Substitutions in an antibody Fv directed at a PqqD family chaperone

The target is the lasso peptide biosynthesis PqqD family chaperone from Actinomyces: MANKKAAPLRVQTDYGEVALAPKSGKYWHLNSTAAQILDELQSGGDARSATDALVATYGISAEQASRDVASTIASLHREGLV

The starting Fv has a heavy chain (HC) and a light chain (LC), each numbered sequentially: VH: EVQLQQSGPELVKPGASVKMSCKASGYTSTSKVMHWVKQKPGQGLEWIGYIYVDSGYTKYNEKFKGKATLTSDKSSSTAYMELSSLTSEDSAVYYCARGADLEYWGQGTLVTVSA VL: DIVMTQSPATLSVTPGDRVSLSCRASQSINRNLHWYRQKSHESPRLLIKYAKTLASGIPSRFSGSGSGSDFTLSINSVEPEDVGVYYCQNRRNGEITFGSGTKLEIK

All structures and effects described here come from computation, and none has been measured experimentally.

Round 1 combines HC Y50L, LC Y50V and LC N93A, and is predicted to impair binding severely. In the starting design, HC Tyr50 hydrogen-bonds to the backbone of target Gln42, LC Tyr50 to target Glu40, and LC Asn93 to target Arg10. None of the new side chains can form a hydrogen bond, but the variant cannot be placed reliably on the target, and the loss cannot be assigned to one substitution.

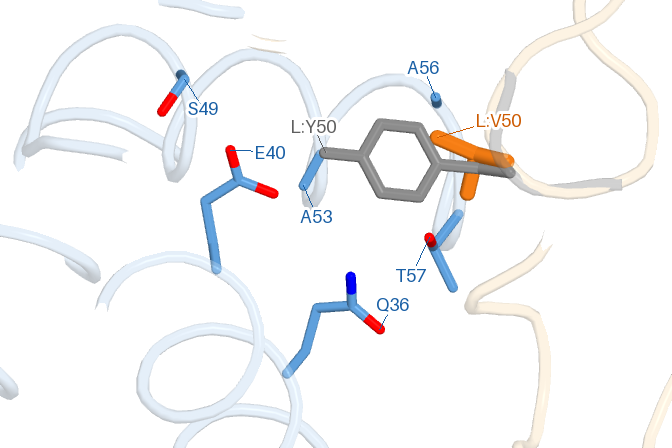
LC Y50V is laid onto the starting pose near target Glu40, Ala53 and Ala56, with the old side chain gray, the new one orange and target residues blue. The close-ups each come from a single predicted structure, whose polar contacts are dashed; the description keeps to bonds found in a majority of the models.

In round 2, HC Y50R and HC K59R make the modelled interaction much weaker. The HC Tyr50 ring lies against target Ser43 and Gly44, while HC Lys59 only grazes target Gln42. A flexible, charged arginine may be a poor replacement for that flat ring, though no dependable complex emerges to show it.

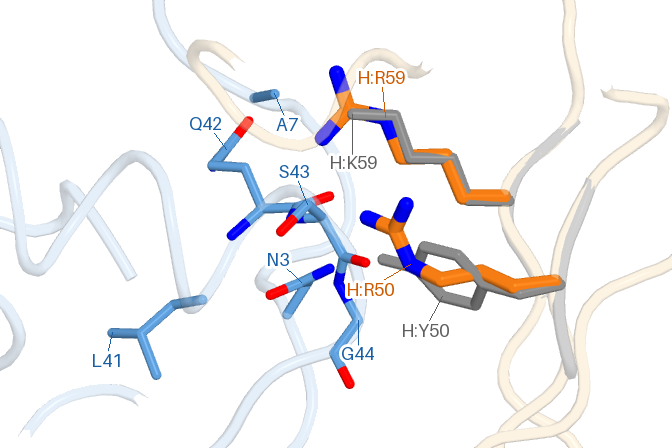
HC Y50R and HC K59R are laid onto the starting pose beside target Gln42, Ser43 and Gly44.

Round 3 introduces LC R91P and LC I96V, a pair predicted to be strongly deleterious. Both original residues meet target Ser43, the arginine through a hydrogen bond and the isoleucine through packing. The variant has no reliable pose; plausibly, proline removes the donor and strains CDR-L3 while valine offers less reach.

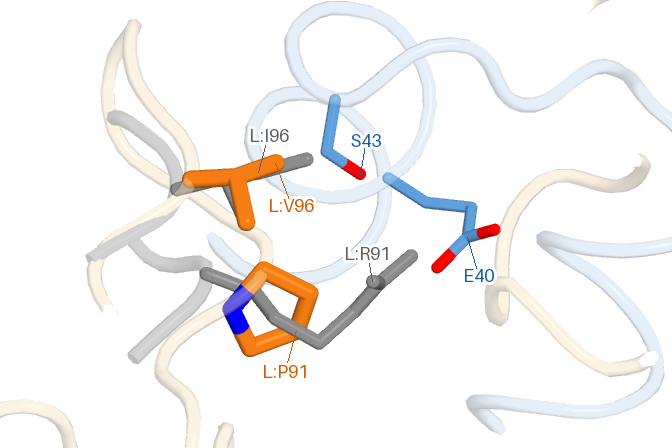
LC R91P and LC I96V are superimposed on the starting pose near target Glu40 and Ser43.

Round 4 tests LC Y50N alone, and the variant is far inferior by the score. Besides bonding to target Glu40, the tyrosine covers Ala53 and Ala56 on a target helix. Asparagine keeps no stable contact, and the Fv sits differently on the target, suggesting that a short polar group cannot do the ring's work.

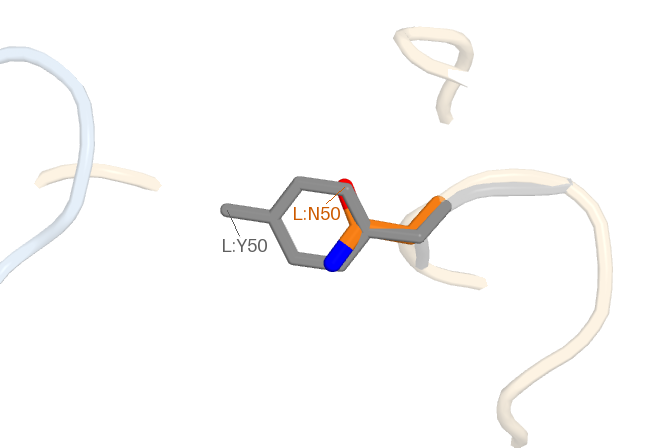
LC Y50N is shown with the old binder laid onto the new pose, where no target residue is close enough to draw.

LC Y50S, in round 5, is predicted to diminish binding greatly. Serine retains a hydroxyl but probably holds it too far from target Glu40, and has no ring to cover the alanines. The model settles on no clear placement.

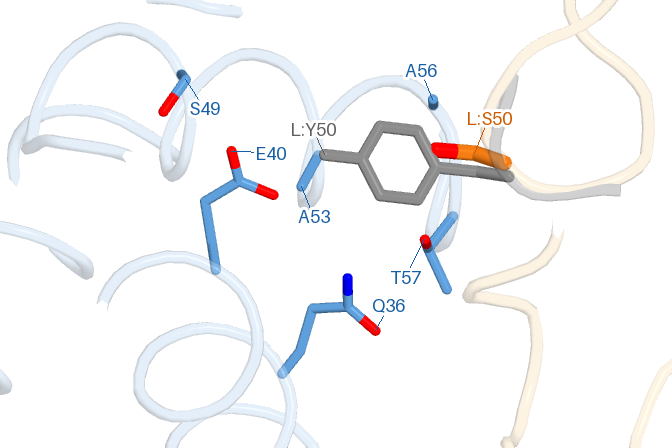
LC Y50S is laid onto the starting pose facing target Glu40, Ala53 and Ala56.

With LC R92K in round 6, the modelled interaction gets much weaker. LC Arg92 forms a salt bridge with target Glu17 despite lying near the like charge of target Arg10. Lysine preserves the charge yet gives no reliable complex, so the reach and multiple donors of the guanidinium group may matter.

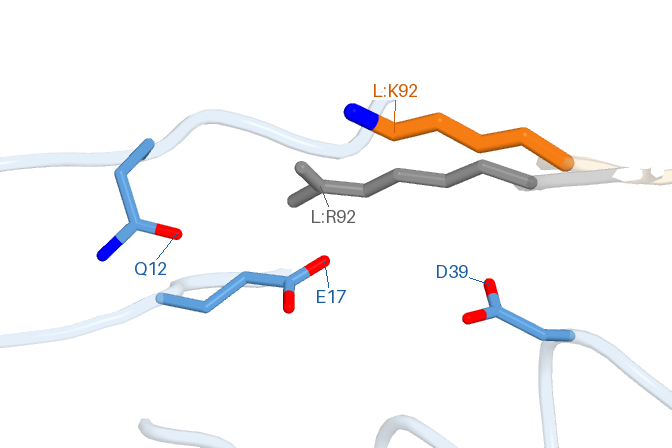
LC R92K is superimposed on the starting pose among target Gln12, Glu17 and Asp39.

Round 7 brings together HC Y50M, LC R31D and LC Y50E, and is predicted to be highly deleterious. Both tyrosine rings are removed, along with the LC Arg31 side chain that rests on target Thr57. The new glutamate might also repel target Glu40, but the pose is too uncertain to tell. The starting design remains the current lead.

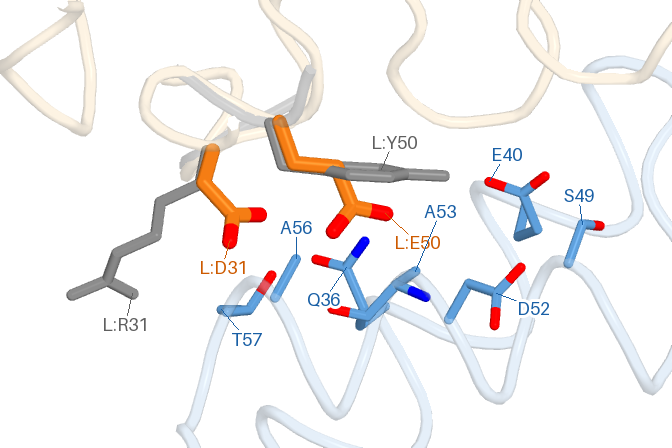
LC Y50E and LC R31D are laid onto the starting pose near target Glu40, Asp52 and Thr57.

Round 8 pairs HC Y52R with LC N32M and is predicted to improve binding. HC Tyr52 hydrogen-bonds to the backbone of target Gly44 and Gly45; arginine bonds to that of target Leu41 and Gly45 and still lies against Gly44. Its long, donor-rich side chain seems suited to exposed backbone where a helix gives way to a loop. LC Met32 gives up the asparagine's hydrogen bonds to target Gln36 and Asp39 but packs against both. Neither substitution is tested alone, and both enter the current lead.

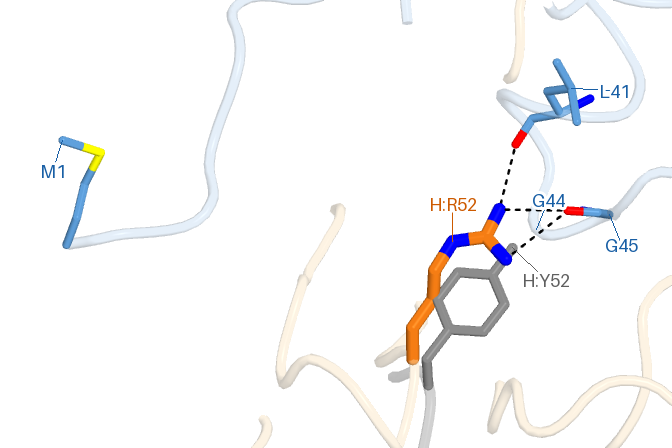
HC Y52R is shown with target Leu41, Gly44 and Gly45.

HC A100T, in round 9, is predicted to be neutral. Where alanine only skims the target, threonine hydrogen-bonds to target Glu40 and packs against it and Ser43. Other backbone bonds appear, but HC Arg52 loses those to target Leu41 and Gly45, which may cancel the gain. The substitution is not retained.

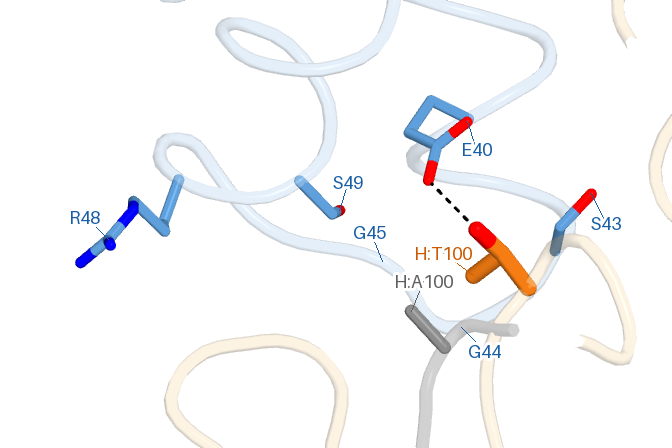
HC A100T is shown beside target Glu40, Ser43 and Ser49.

Round 10 applies LC R31E and LC Y50S, and the result is inferior by the score. Glutamate still touches target Thr57 but lacks the bond that LC Arg31 makes to the backbone of target Ala56 in the current lead. Serine loses the bond to target Glu40 and scarcely reaches the two alanines, consistent with round 5.

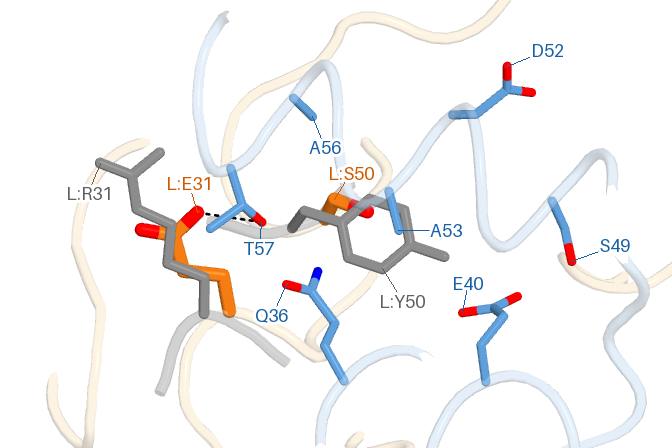
LC Y50S and LC R31E are shown with target Glu40, Ala53, Ala56 and Thr57.

In round 11, HC Y50F and HC T58N leave predicted binding essentially unchanged. Phenylalanine loses the bond to the backbone of target Gln42 but stays against target Ser43 and Gly44, while HC Asn58 gains a hydrogen bond to target Lys4. The ring may matter more than its hydroxyl, although the new bond could mask a loss. Neither substitution is kept.

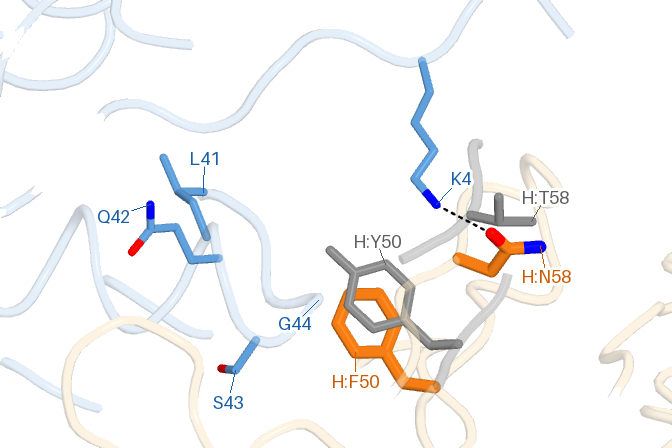
HC Y50F and HC T58N are shown near target Lys4, Gln42, Ser43 and Gly44.

Round 12 makes the substitution LC R31T, which ties with the current lead by the score. Threonine keeps the packing against target Thr57 and hydrogen-bonds to that residue in place of the backbone of target Ala56. The exchange appears even, and arginine stays.

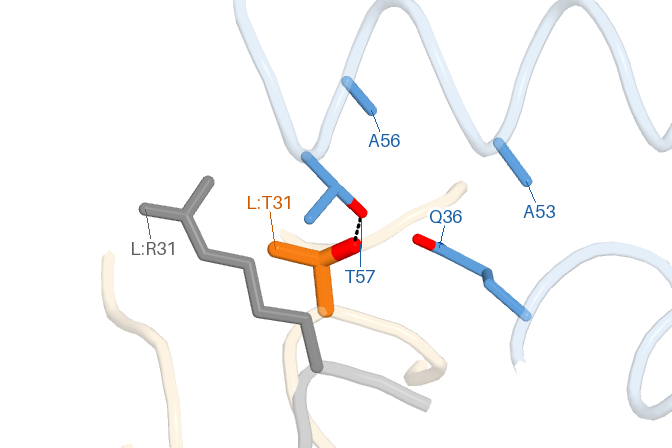
LC R31T is shown next to target Ala56 and Thr57.

HC S31D, in round 13, is predicted to boost binding. Serine lies at the fringe of target Gly44, Asp46 and Arg48, and aspartate makes no persistent contact, so direct contacts do not explain the gain. The effect may be indirect: HC Thr30 now meets target Arg48, HC Tyr50 bonds to the backbone of target Gly44, and HC Arg52 shifts its packing to target Asp46. HC Asp31 joins the current lead.

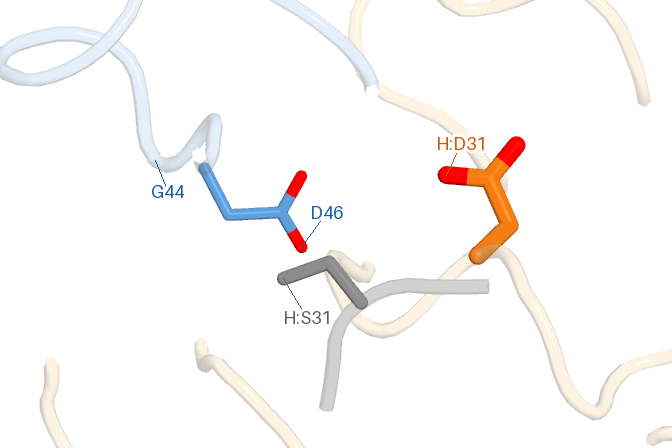
HC S31D is shown with target Gly44 and Asp46.

Round 14 combines HC R52Q, HC S55T and LC G94F, and the modelled interaction becomes far weaker. Glutamine cannot reproduce the salt bridge that HC Arg52 now makes with target Asp46, and phenylalanine may crowd the spot where LC Gly94 brushes target Asp39, Gln42 and Ser43. HC Ser55 has no lasting contact to lose. Without a trustworthy pose, these explanations remain tentative.

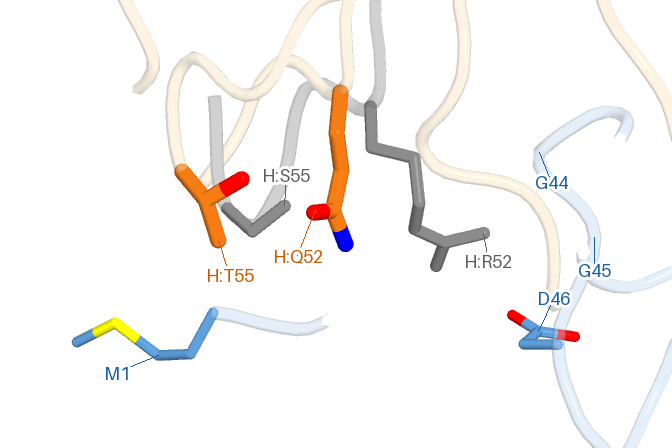
HC R52Q and HC S55T are laid onto the current lead's pose near target Gly44, Gly45 and Asp46.

Round 15, with HC A100P and LC R31T, is predicted to impair binding. Proline adds packing against target Gly45 and Ser49, but HC Tyr50 and HC Arg52 both lose their bonds to the backbone of target Gly44. LC Thr31 engages target Thr57 as it does in the neutral round 12, making proline the likelier cause.

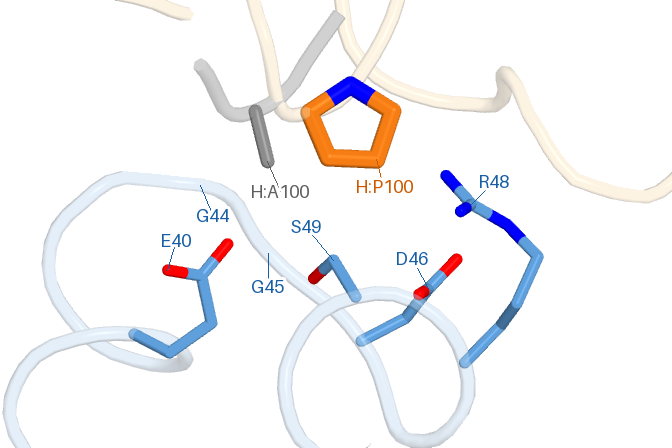
HC A100P is shown among target Glu40, Gly44, Gly45 and Ser49.

In round 16, HC K32Y, LC R91K and LC N93F are together predicted to be neutral. HC Tyr32 gains a hydrogen bond and packing with target Arg48, where lysine has no stable contact. LC Lys91 preserves the arginine's salt bridge with target Glu40. LC Phe93 loses the hydrogen bond to target Arg10 but still lies against it and keeps a backbone-mediated bond with target Asp39. The current lead is unchanged.

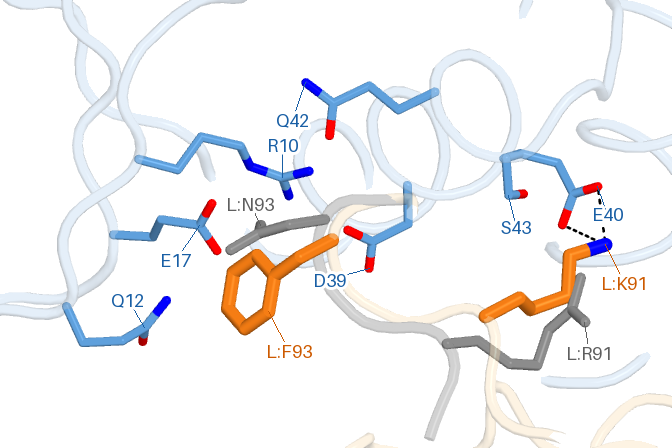
LC N93F and LC R91K are shown with target Arg10, Asp39, Glu40 and Ser43.

Round 17 combines HC K32Y, HC D101N and LC N93F, and is predicted to be beneficial. HC Asp101 holds a negative charge close to target Glu40, whereas asparagine is uncharged and only lightly touches it. LC Phe93 again rests on target Arg10, and HC Tyr32 here makes no stable contact. Comparison with round 16 points to relief of charge repulsion, although the two variants also differ at LC position 91. All three substitutions are kept.

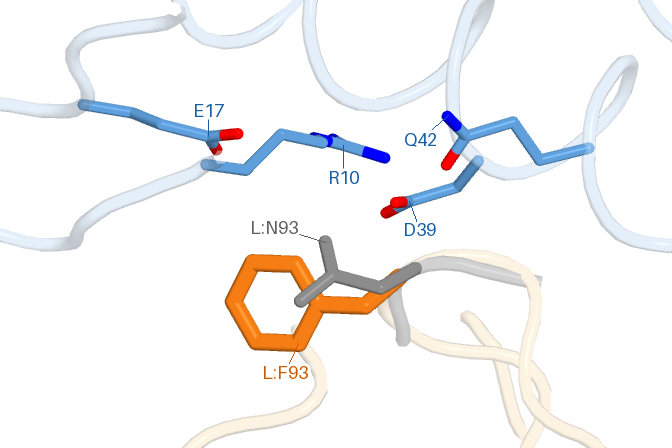
LC N93F is shown with target Arg10, Glu17, Asp39 and Gln42.

The best design comes from round 17 and is far superior to the start by the score, with a confidently modelled interface. It carries HC S31D, K32Y, Y52R and D101N with LC N32M and N93F: VH: EVQLQQSGPELVKPGASVKMSCKASGYTSTDYVMHWVKQKPGQGLEWIGYIRVDSGYTKYNEKFKGKATLTSDKSSSTAYMELSSLTSEDSAVYYCARGANLEYWGQGTLVTVSA VL: DIVMTQSPATLSVTPGDRVSLSCRASQSINRMLHWYRQKSHESPRLLIKYAKTLASGIPSRFSGSGSGSDFTLSINSVEPEDVGVYYCQNRRFGEITFGSGTKLEIK

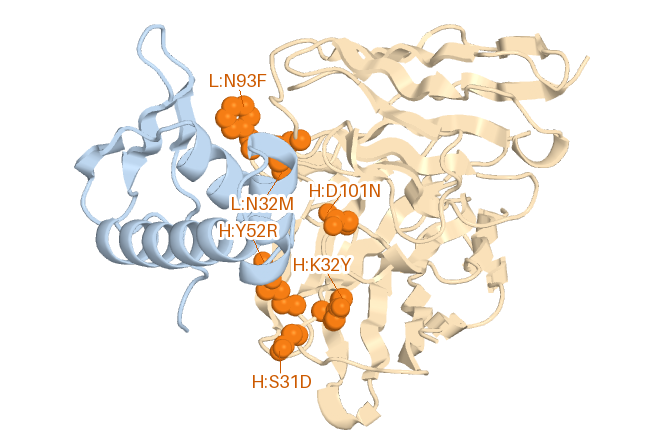
The final complex is shown with the target pale blue, the binder pale orange and the side chains that differ from the start as orange spheres.

The predictions favor a binder that surrounds target residues Asp39 to Gly45 with rings and long hydrogen-bond donors. LC position 50 calls for tyrosine, which spans target Glu40, Ala53 and Ala56. HC position 50 calls for an aromatic ring against target Ser43 and Gly44, with HC Arg52 bonding to the adjoining backbone. In CDR-L3, Arg92 pairs with target Glu17 and Asp39, while Arg91 and Ile96 hold target Ser43.

As parts of combined substitutions, the predictions also favor nonpolar packing at LC positions 32 and 93 and an uncharged residue at HC position 101. Aspartate is preferred at HC position 31, apparently indirectly, and LC position 31 accepts arginine or threonine. The models argue against small side chains at LC position 50 and lysine at LC position 92 and, less directly, against acidic groups near target Glu40 and proline at HC position 100 or LC position 91.